Student: The target is a STAS domain-containing protein, with this sequence: MGFKNKYGQVSLYTENNVVIAHFSGYITSGLLRAFKIELCEKIKSLKNQPWAYISDSFDVLAATPEAEKEMIDISHLMKANNCLSSAFVLTSAIAINQMKRILECAKRNVNFSECIFTDLDSAKQFVSHNLKSKQGQLI

The starting minibinder is: MGLEELVQEIKKRVNKFSEDQDLKELVYAAIASIAEPKRDLYLLKKMLKYIKKVAKEEGIKDEELYEAIDKYIKKVEKLIKEKESQ

In silico complex, binder last:
Amino acid sequence: MGFKNKYGQVSLYTENNVVIAHFSGYITSGLLRAFKIELCEKIKSLKNQPWAYISDSFDVLAATPEAEKEMIDISHLMKANNCLSSAFVLTSAIAINQMKRILECAKRNVNFSECIFTDLDSAKQFVSHNLKSKQGQLI
Amino acid sequence: MGLEELVQEIKKRVNKFSEDQDLKELVYAAIASIAEPKRDLYLLKKMLKYIKKVAKEEGIKDEELYEAIDKYIKKVEKLIKEKESQ
Repeated sequence: MGFKNKYGQVSLYTENNVVIAHFSGYITSGLLRAFKIELCEKIKSLKNQPWAYISDSFDVLAATPEAEKEMIDISHLMKANNCLSSAFVLTSAIAINQMKRILECAKRNVNFSECIFTDLDSAKQFVSHNLKSKQGQLI
Repeated sequence: MGLEELVQEIKKRVNKFSEDQDLKELVYAAIASIAEPKRDLYLLKKMLKYIKKVAKEEGIKDEELYEAIDKYIKKVEKLIKEKESQ
């Protein structure tokens, strides 16, 4: 499923318990509100099972300041709905700085350098490992 | 005219003549990129060109807006050349 406007686009899919969003272009708050609707549907389909998130944003140029604020709210939504791990595929220095600011504002005490990747496969390995580790702790 | 004055002129005219909130957001992003610690002049140039393109597609007939955008692009191009000479 996906949404596209004049500035950017997003599509979501799920592999096992990993929700993957592919973003490209300029990310505005309008795009993220559409993304939030689709994300909520994916969360419902997970039926409260633990899950992980990957933002595949290799093709992202930049987000707007308004989009940054929306991303903070989305980070809270994910944490409140059993998201145990997040990874970000980013190449733009601006996008990397924006994500750092978002995670800091969302009060996520994460090692930022450990969750930023340059390729999707590495991001998948990271979140899959964390899901297994954290679910093992619950058992 | 300095970069700050050009930025404010572009902001004022887009806000006055456009009803596209995403375009307004992109103008604010171009403004914010000046303050970024690792400013990307090539990205800023690309954003400004895209703002101009979308403003024309929206039908904004304000020549002073387009003049301000063009002046800003030229200043960015000069900064790129200065960086490439280092």

Tutor: Every structure and effect here comes from a computer prediction of the interface, unconfirmed by experiment.

Student: The first step swaps binder Glu25 to Arg, in helix 2. What happens?

Tutor: The predicted effect is strongly negative. Glu25 hydrogen-bonds to target Ser29 and Thr64, including the Ser29 backbone, while the variant has no reliable placement on the target. Arginine might seem a better neighbour for target Glu66, but it probably cannot replace a carboxylate as a hydrogen-bond acceptor. The start remains the reference, the best design so far.

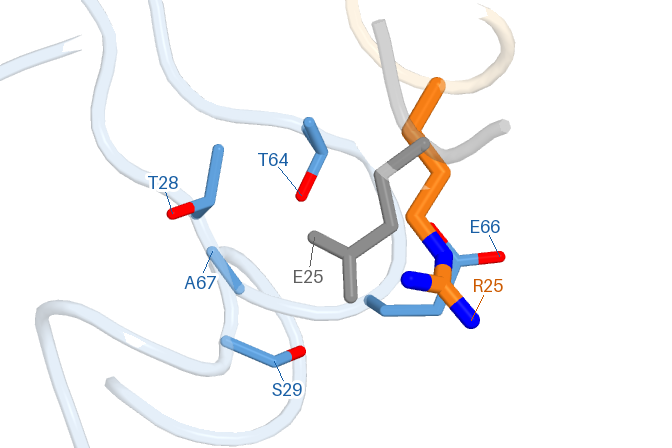
Binder Glu25 to Arg, with the old side chain gray, the new one orange, and target Thr28, Ser29, Thr64, Glu66 and Ala67 blue. Each close-up shows one of several predicted models, with close polar atoms joined by dashes; only those that persist from model to model count as bonds in the text.

Student: What about Glu36 to Ile in a binder loop, together with Met47 to Leu in helix 3?

Tutor: That pair underperforms badly in silico. In the reference, Glu36 forms a salt bridge with target Arg101, and Met47 rests against target Tyr26. Losing the charge or the flexible methionine could matter, but the variant's position is uncertain and neither swap is isolated.

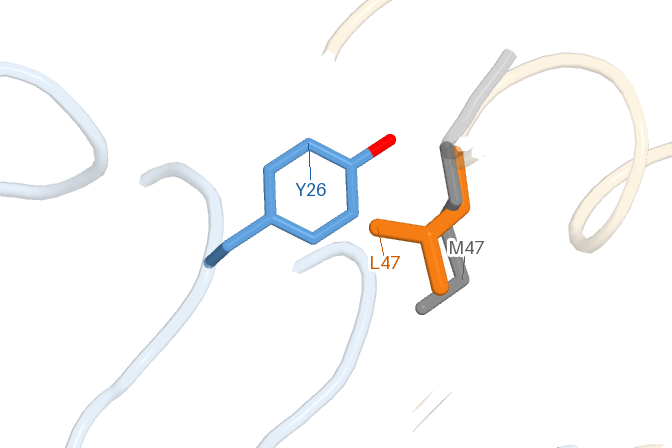
Binder Met47 to Leu beside target Tyr26.

Student: And Leu23 to Ile with Leu26 to His, both in the binder's helix 2?

Tutor: The predicted effect is large and negative. Leu23 only grazes target Tyr7, whereas Leu26 lies against target Tyr7 and Tyr26. A polar histidine may suit that aromatic patch poorly, though with paired swaps and no dependable model of the complex, the blame is unsettled.

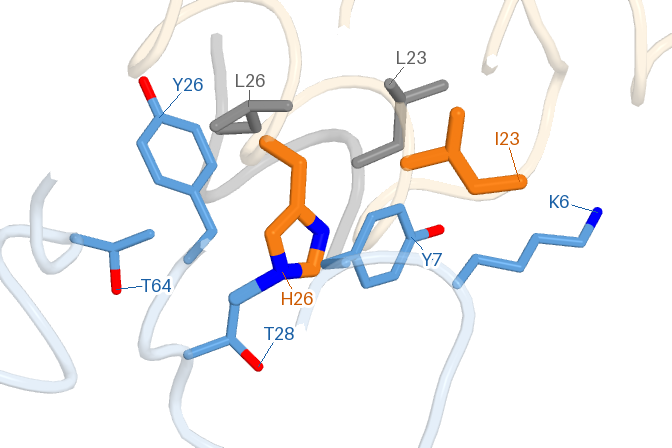
Binder Leu23 to Ile and Leu26 to His, with target Lys6, Tyr7, Tyr26, Thr28 and Thr64.

Student: How does the binder fare with Glu36 to Leu plus Val54 to Ile, in helix 3?

Tutor: It underperforms the reference by a wide margin in silico, with no trustworthy placement. Leucine cannot keep the salt bridge to target Arg101, and isoleucine adds bulk where Val54 meets target Tyr7. Both variants lacking Glu36 fare poorly, which hints that its charge matters, but each carries another swap.

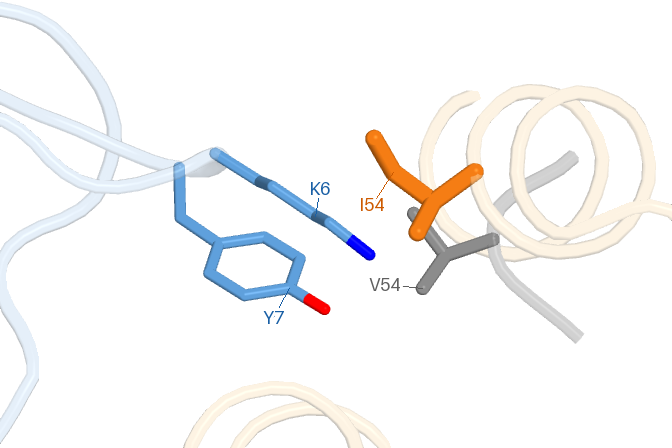
Binder Val54 to Ile near target Lys6 and Tyr7.

Student: What does Pro37 to Val do, in the binder loop after helix 2?

Tutor: Its predicted effect is strongly negative. Pro37 has no lasting contact with the target and the variant cannot be placed with confidence, so contacts don't explain this. Proline restricts the backbone and may hold the loop in a shape that presents neighbouring Glu36.

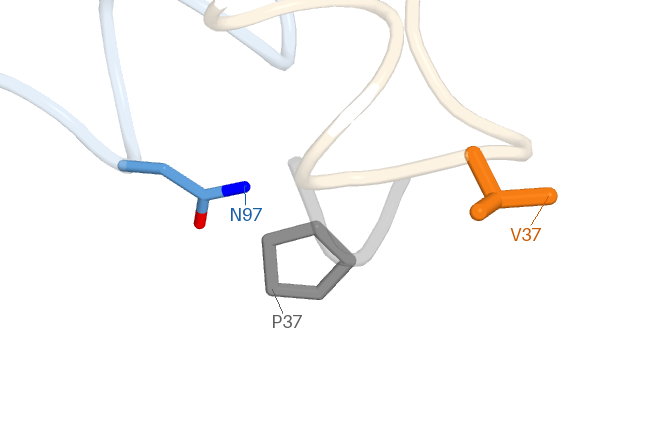
Binder Pro37 to Val, laid onto the reference pose, with target Asn97.

Student: Suppose binder Glu25 goes to Pro, and Tyr50, in helix 3, to Glu?

Tutor: The variant underperforms severely in silico, and its arrangement on the target is unresolved. Proline removes the side chain that bonds to target Ser29 and Thr64, and can distort a helix. Glutamate removes a ring that lies against target Tyr7 and Tyr26, from a residue that hydrogen-bonds to the target's Lys6 backbone. Either swap could contribute.

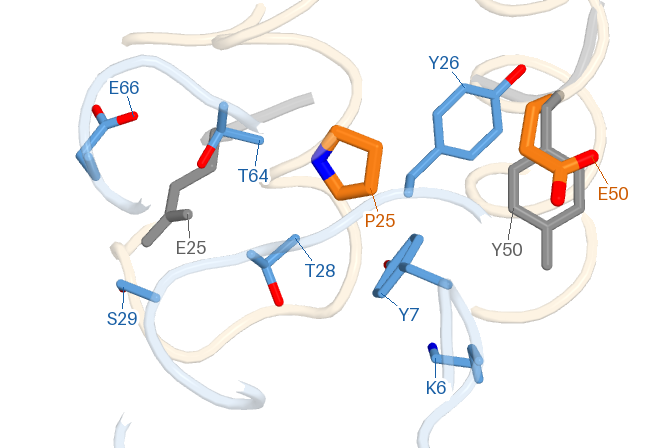
Binder Glu25 to Pro and Tyr50 to Glu, laid onto the reference pose, with target Lys6, Tyr7, Tyr26, Ser29 and Thr64 among those drawn.

Student: What about binder Leu26 to Gln on its own?

Tutor: The predicted effect is negative and large, and no convincing complex emerges. This step isolates position 26, suggesting that target Tyr7 and Tyr26 need a hydrophobic partner there, which also fits the histidine variant. The reference is still the start.

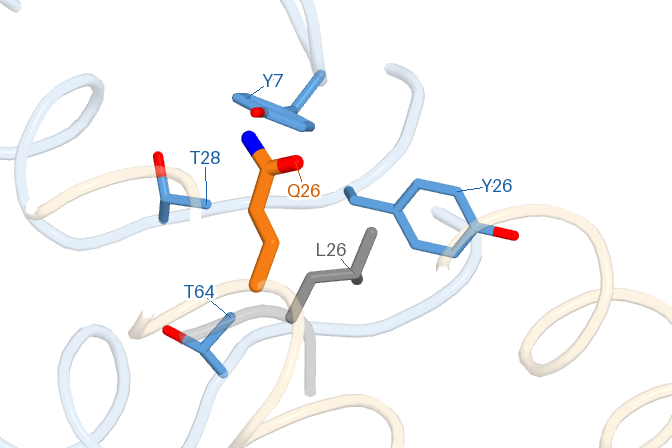
Binder Leu26 to Gln, laid onto the reference pose, with target Tyr7, Tyr26, Thr28 and Thr64.

Student: And Ser33 to Ile, in the binder's helix 2?

Tutor: It outperforms the reference by a wide margin in silico and replaces it. Neither serine nor isoleucine holds a steady target contact in this comparison, but binder Glu36 now leans on target Ile94. The benefit may be indirect, with the larger hydrophobic side chain settling the helix and the following loop.

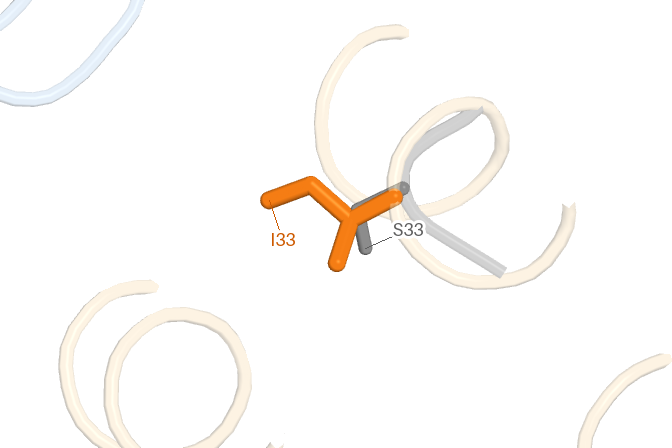
Binder Ser33 to Ile, with no target residue close enough to draw.

Student: With Ile33 in place, what comes of Leu48 to Ala in the binder's helix 3?

Tutor: The predicted effect is positive, so Ala48 joins the reference. Neither residue consistently touches the target, leaving the gain unexplained by contacts. Alanine favors helices, and its small size might let the binder's own helices fit together differently.

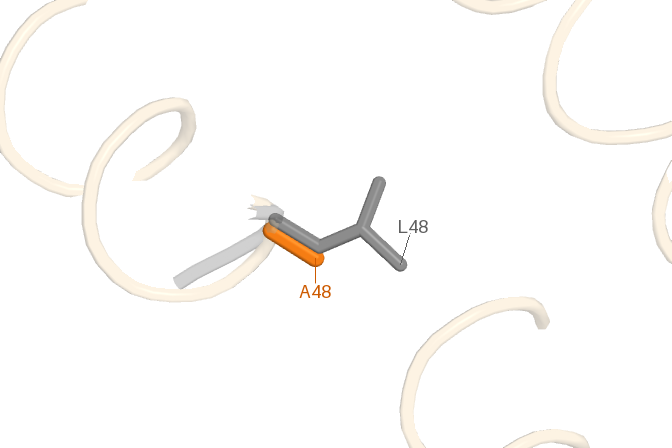
Binder Leu48 to Ala, with no target residue within drawing range.

Student: Next are binder Tyr28 to Asn, in helix 2, and Tyr50 to Gln. How do they do?

Tutor: Together they outperform the reference in silico, and both carry forward. Tyr28 lies against target Pro65 and Glu66; Asn28 keeps the Pro65 contact and hydrogen-bonds to Glu66. Gln50 retains the bond to the target's Lys6 backbone but gives up the ring's packing with target Lys6, Tyr7 and Tyr26. Elsewhere, binder Val54 gains contact with Lys6, while binder Asp20 loses its salt bridge to it. Neutral amides seem to suit these polar partners, though neither swap can be credited alone.

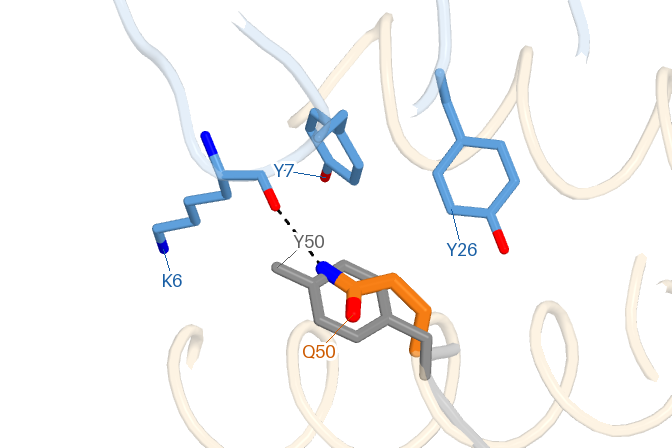
Binder Tyr50 to Gln with target Lys6, Tyr7 and Tyr26.

Student: What follows from Leu43 to Val, in the binder's helix 3?

Tutor: The predicted effect is neutral, and Leu43 stays. Leucine reaches target Tyr26 and Ile94, while the shorter valine reaches only Ile94. Meanwhile binder Asp40 meets Ile94, and binder Met47 gains a backbone hydrogen bond to Tyr26, perhaps offsetting the loss.

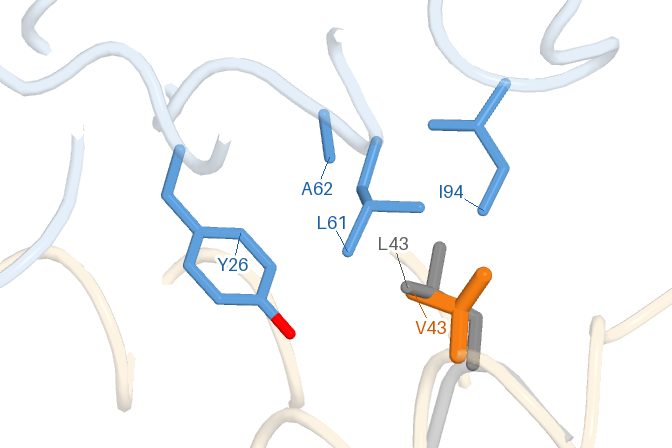
Binder Leu43 to Val among target Tyr26, Leu61, Ala62 and Ile94.

Student: And Asp20 to Ala, in the binder loop before helix 2?

Tutor: That underperforms in silico and is not kept. Asp20 touches and hydrogen-bonds to target Tyr7. Alanine does neither, and binder Leu23 also loses its packing against that ring. The aspartate probably helps hold this corner of the interface together.

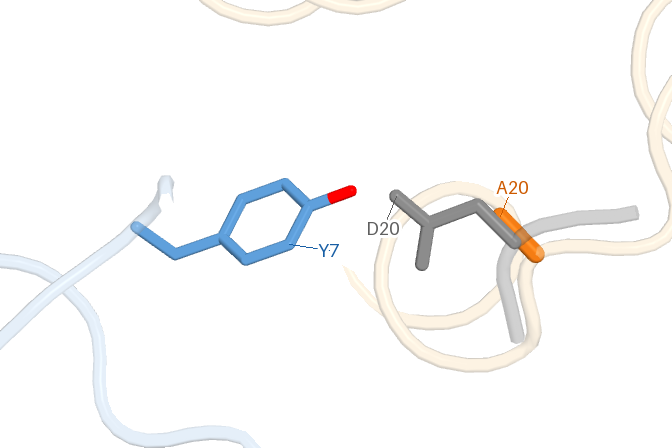
Binder Asp20 to Ala beside target Tyr7.

Student: How about binder Leu23 to Ser?

Tutor: Here the predicted effect is strongly negative. In the current reference, Leu23 rests against target Tyr7 and bonds to it through the backbone. Serine still touches and hydrogen-bonds to Tyr7, and new links join binder Asp22 to target Asn5 and binder Glu58 to target Lys6. However, binder Asp20 lets go of Tyr7, and Asp22 loses its bond to the target's Gly30 backbone. Leucine's bulk may keep those neighbours aligned, and the new contacts apparently don't compensate.

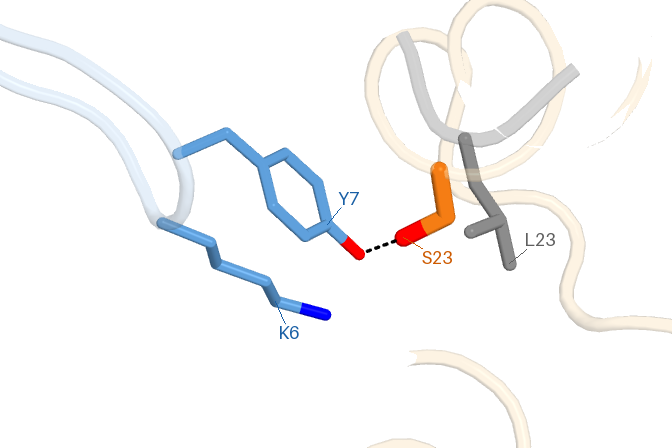
Binder Leu23 to Ser with target Lys6 and Tyr7.

Student: What does Glu57 to Tyr do, in the binder's helix 3?

Tutor: It comes out about level with the reference in silico, so Glu57 remains. Glutamate only brushes target Lys6, whereas tyrosine lies against it. Extra packing at this spot seems to add little.

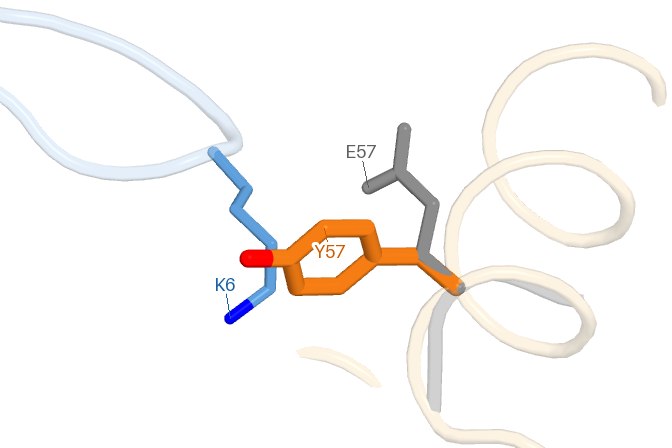
Binder Glu57 to Tyr beside target Lys6.

Student: And binder Val54 to Ile, this time alone?

Tutor: The predicted effect is essentially nil, and the reference keeps valine. Both side chains sit against target Lys6 and Tyr7, so there appears to be room for the extra carbon. That points toward Glu36 to Leu as the trouble in the earlier pair, although the reference has changed since.

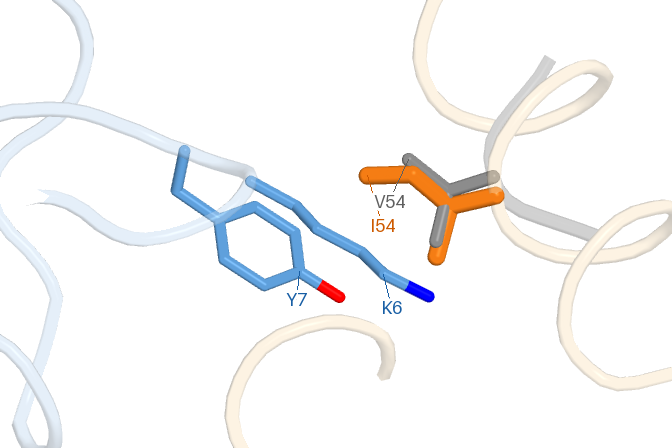
Binder Val54 to Ile with target Lys6 and Tyr7.

Student: What about binder Asp22 to Leu, in helix 2, with Gln50 to Trp?

Tutor: The pair underperforms heavily in silico, leaving no reliable picture of the complex. Asp22 nestles against target Tyr7 and Thr28 and hydrogen-bonds to Thr28 and the Gly30 backbone, bonds a leucine side chain cannot make. Tryptophan may also crowd the spot where Gln50 meets the target's Lys6 backbone. Their shares cannot be separated.

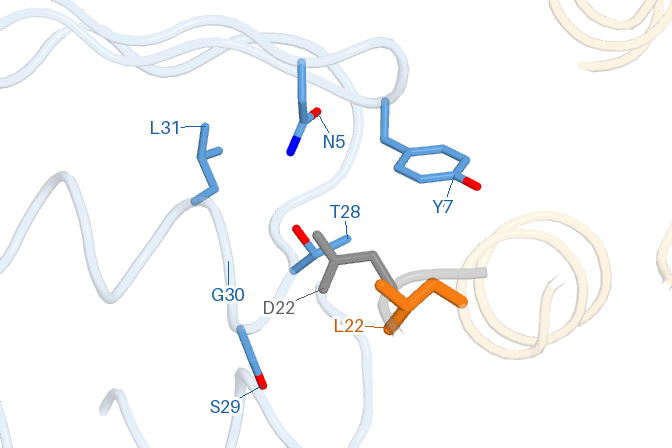
Binder Asp22 to Leu with target Asn5, Tyr7, Thr28, Ser29, Gly30 and Leu31.

Student: And binder Ile33 to Lys?

Tutor: The predicted effect is negative, so Ile33 stays. In the current reference it does touch target Ile94, as does lysine. But binder Glu36 loses its salt bridge to target Arg101, and binder Leu43 loses contact with Ile94. A positive charge may distract Glu36 or unsettle this nonpolar patch. Since isoleucine also beats serine, hydrophobic bulk seems preferred here.

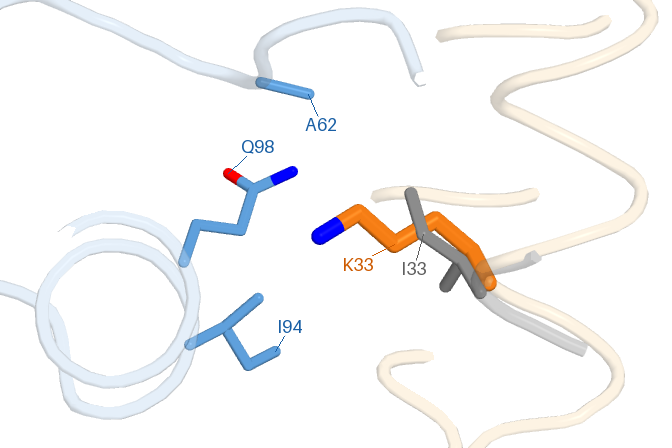
Binder Ile33 to Lys with target Ala62, Ile94 and Gln98.

Student: Which design ranks best overall?

Tutor: The one carrying Tyr28 to Asn, Ser33 to Ile, Leu48 to Ala and Tyr50 to Gln. It far outperforms the start in silico, and its interface is predicted with confidence.

Its sequence is: MGLEELVQEIKKRVNKFSEDQDLKELVNAAIAIIAEPKRDLYLLKKMAKQIKKVAKEEGIKDEELYEAIDKYIKKVEKLIKEKESQ

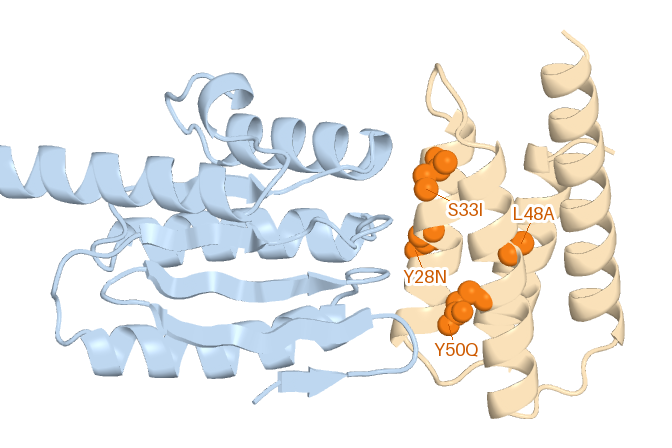
The whole final complex, with the target pale blue, the binder pale orange, and side chains that differ from the start as orange spheres.

Student: So what does this target want from a binder?

Tutor: The predictions favor hydrophobic cover for target Tyr7, Tyr26 and Ile94, supplied by binder Leu23, Leu26, Ile33, Leu43, Met47 and Val54. Single swaps support Leu23, Leu26 and Ile33 most clearly, while position 43 tolerates valine and position 54 isoleucine.

Around that cover, they favor well-placed polar groups: binder Asp20 for target Tyr7, and binder Glu25 for target Ser29 and Thr64. With evidence only from paired swaps, they also favor binder Asp22 for target Thr28 and Gly30, binder Glu36 for target Arg101, and amides at binder positions 28 and 50 for target Glu66 and the Lys6 backbone. Away from direct contact, they prefer Pro37 and Ala48 in the binder.

They disfavor polar or charged side chains at binder positions 23, 26 and 33, reversing the charge at 25, and trading the interface's bonded carboxylates for nonpolar groups.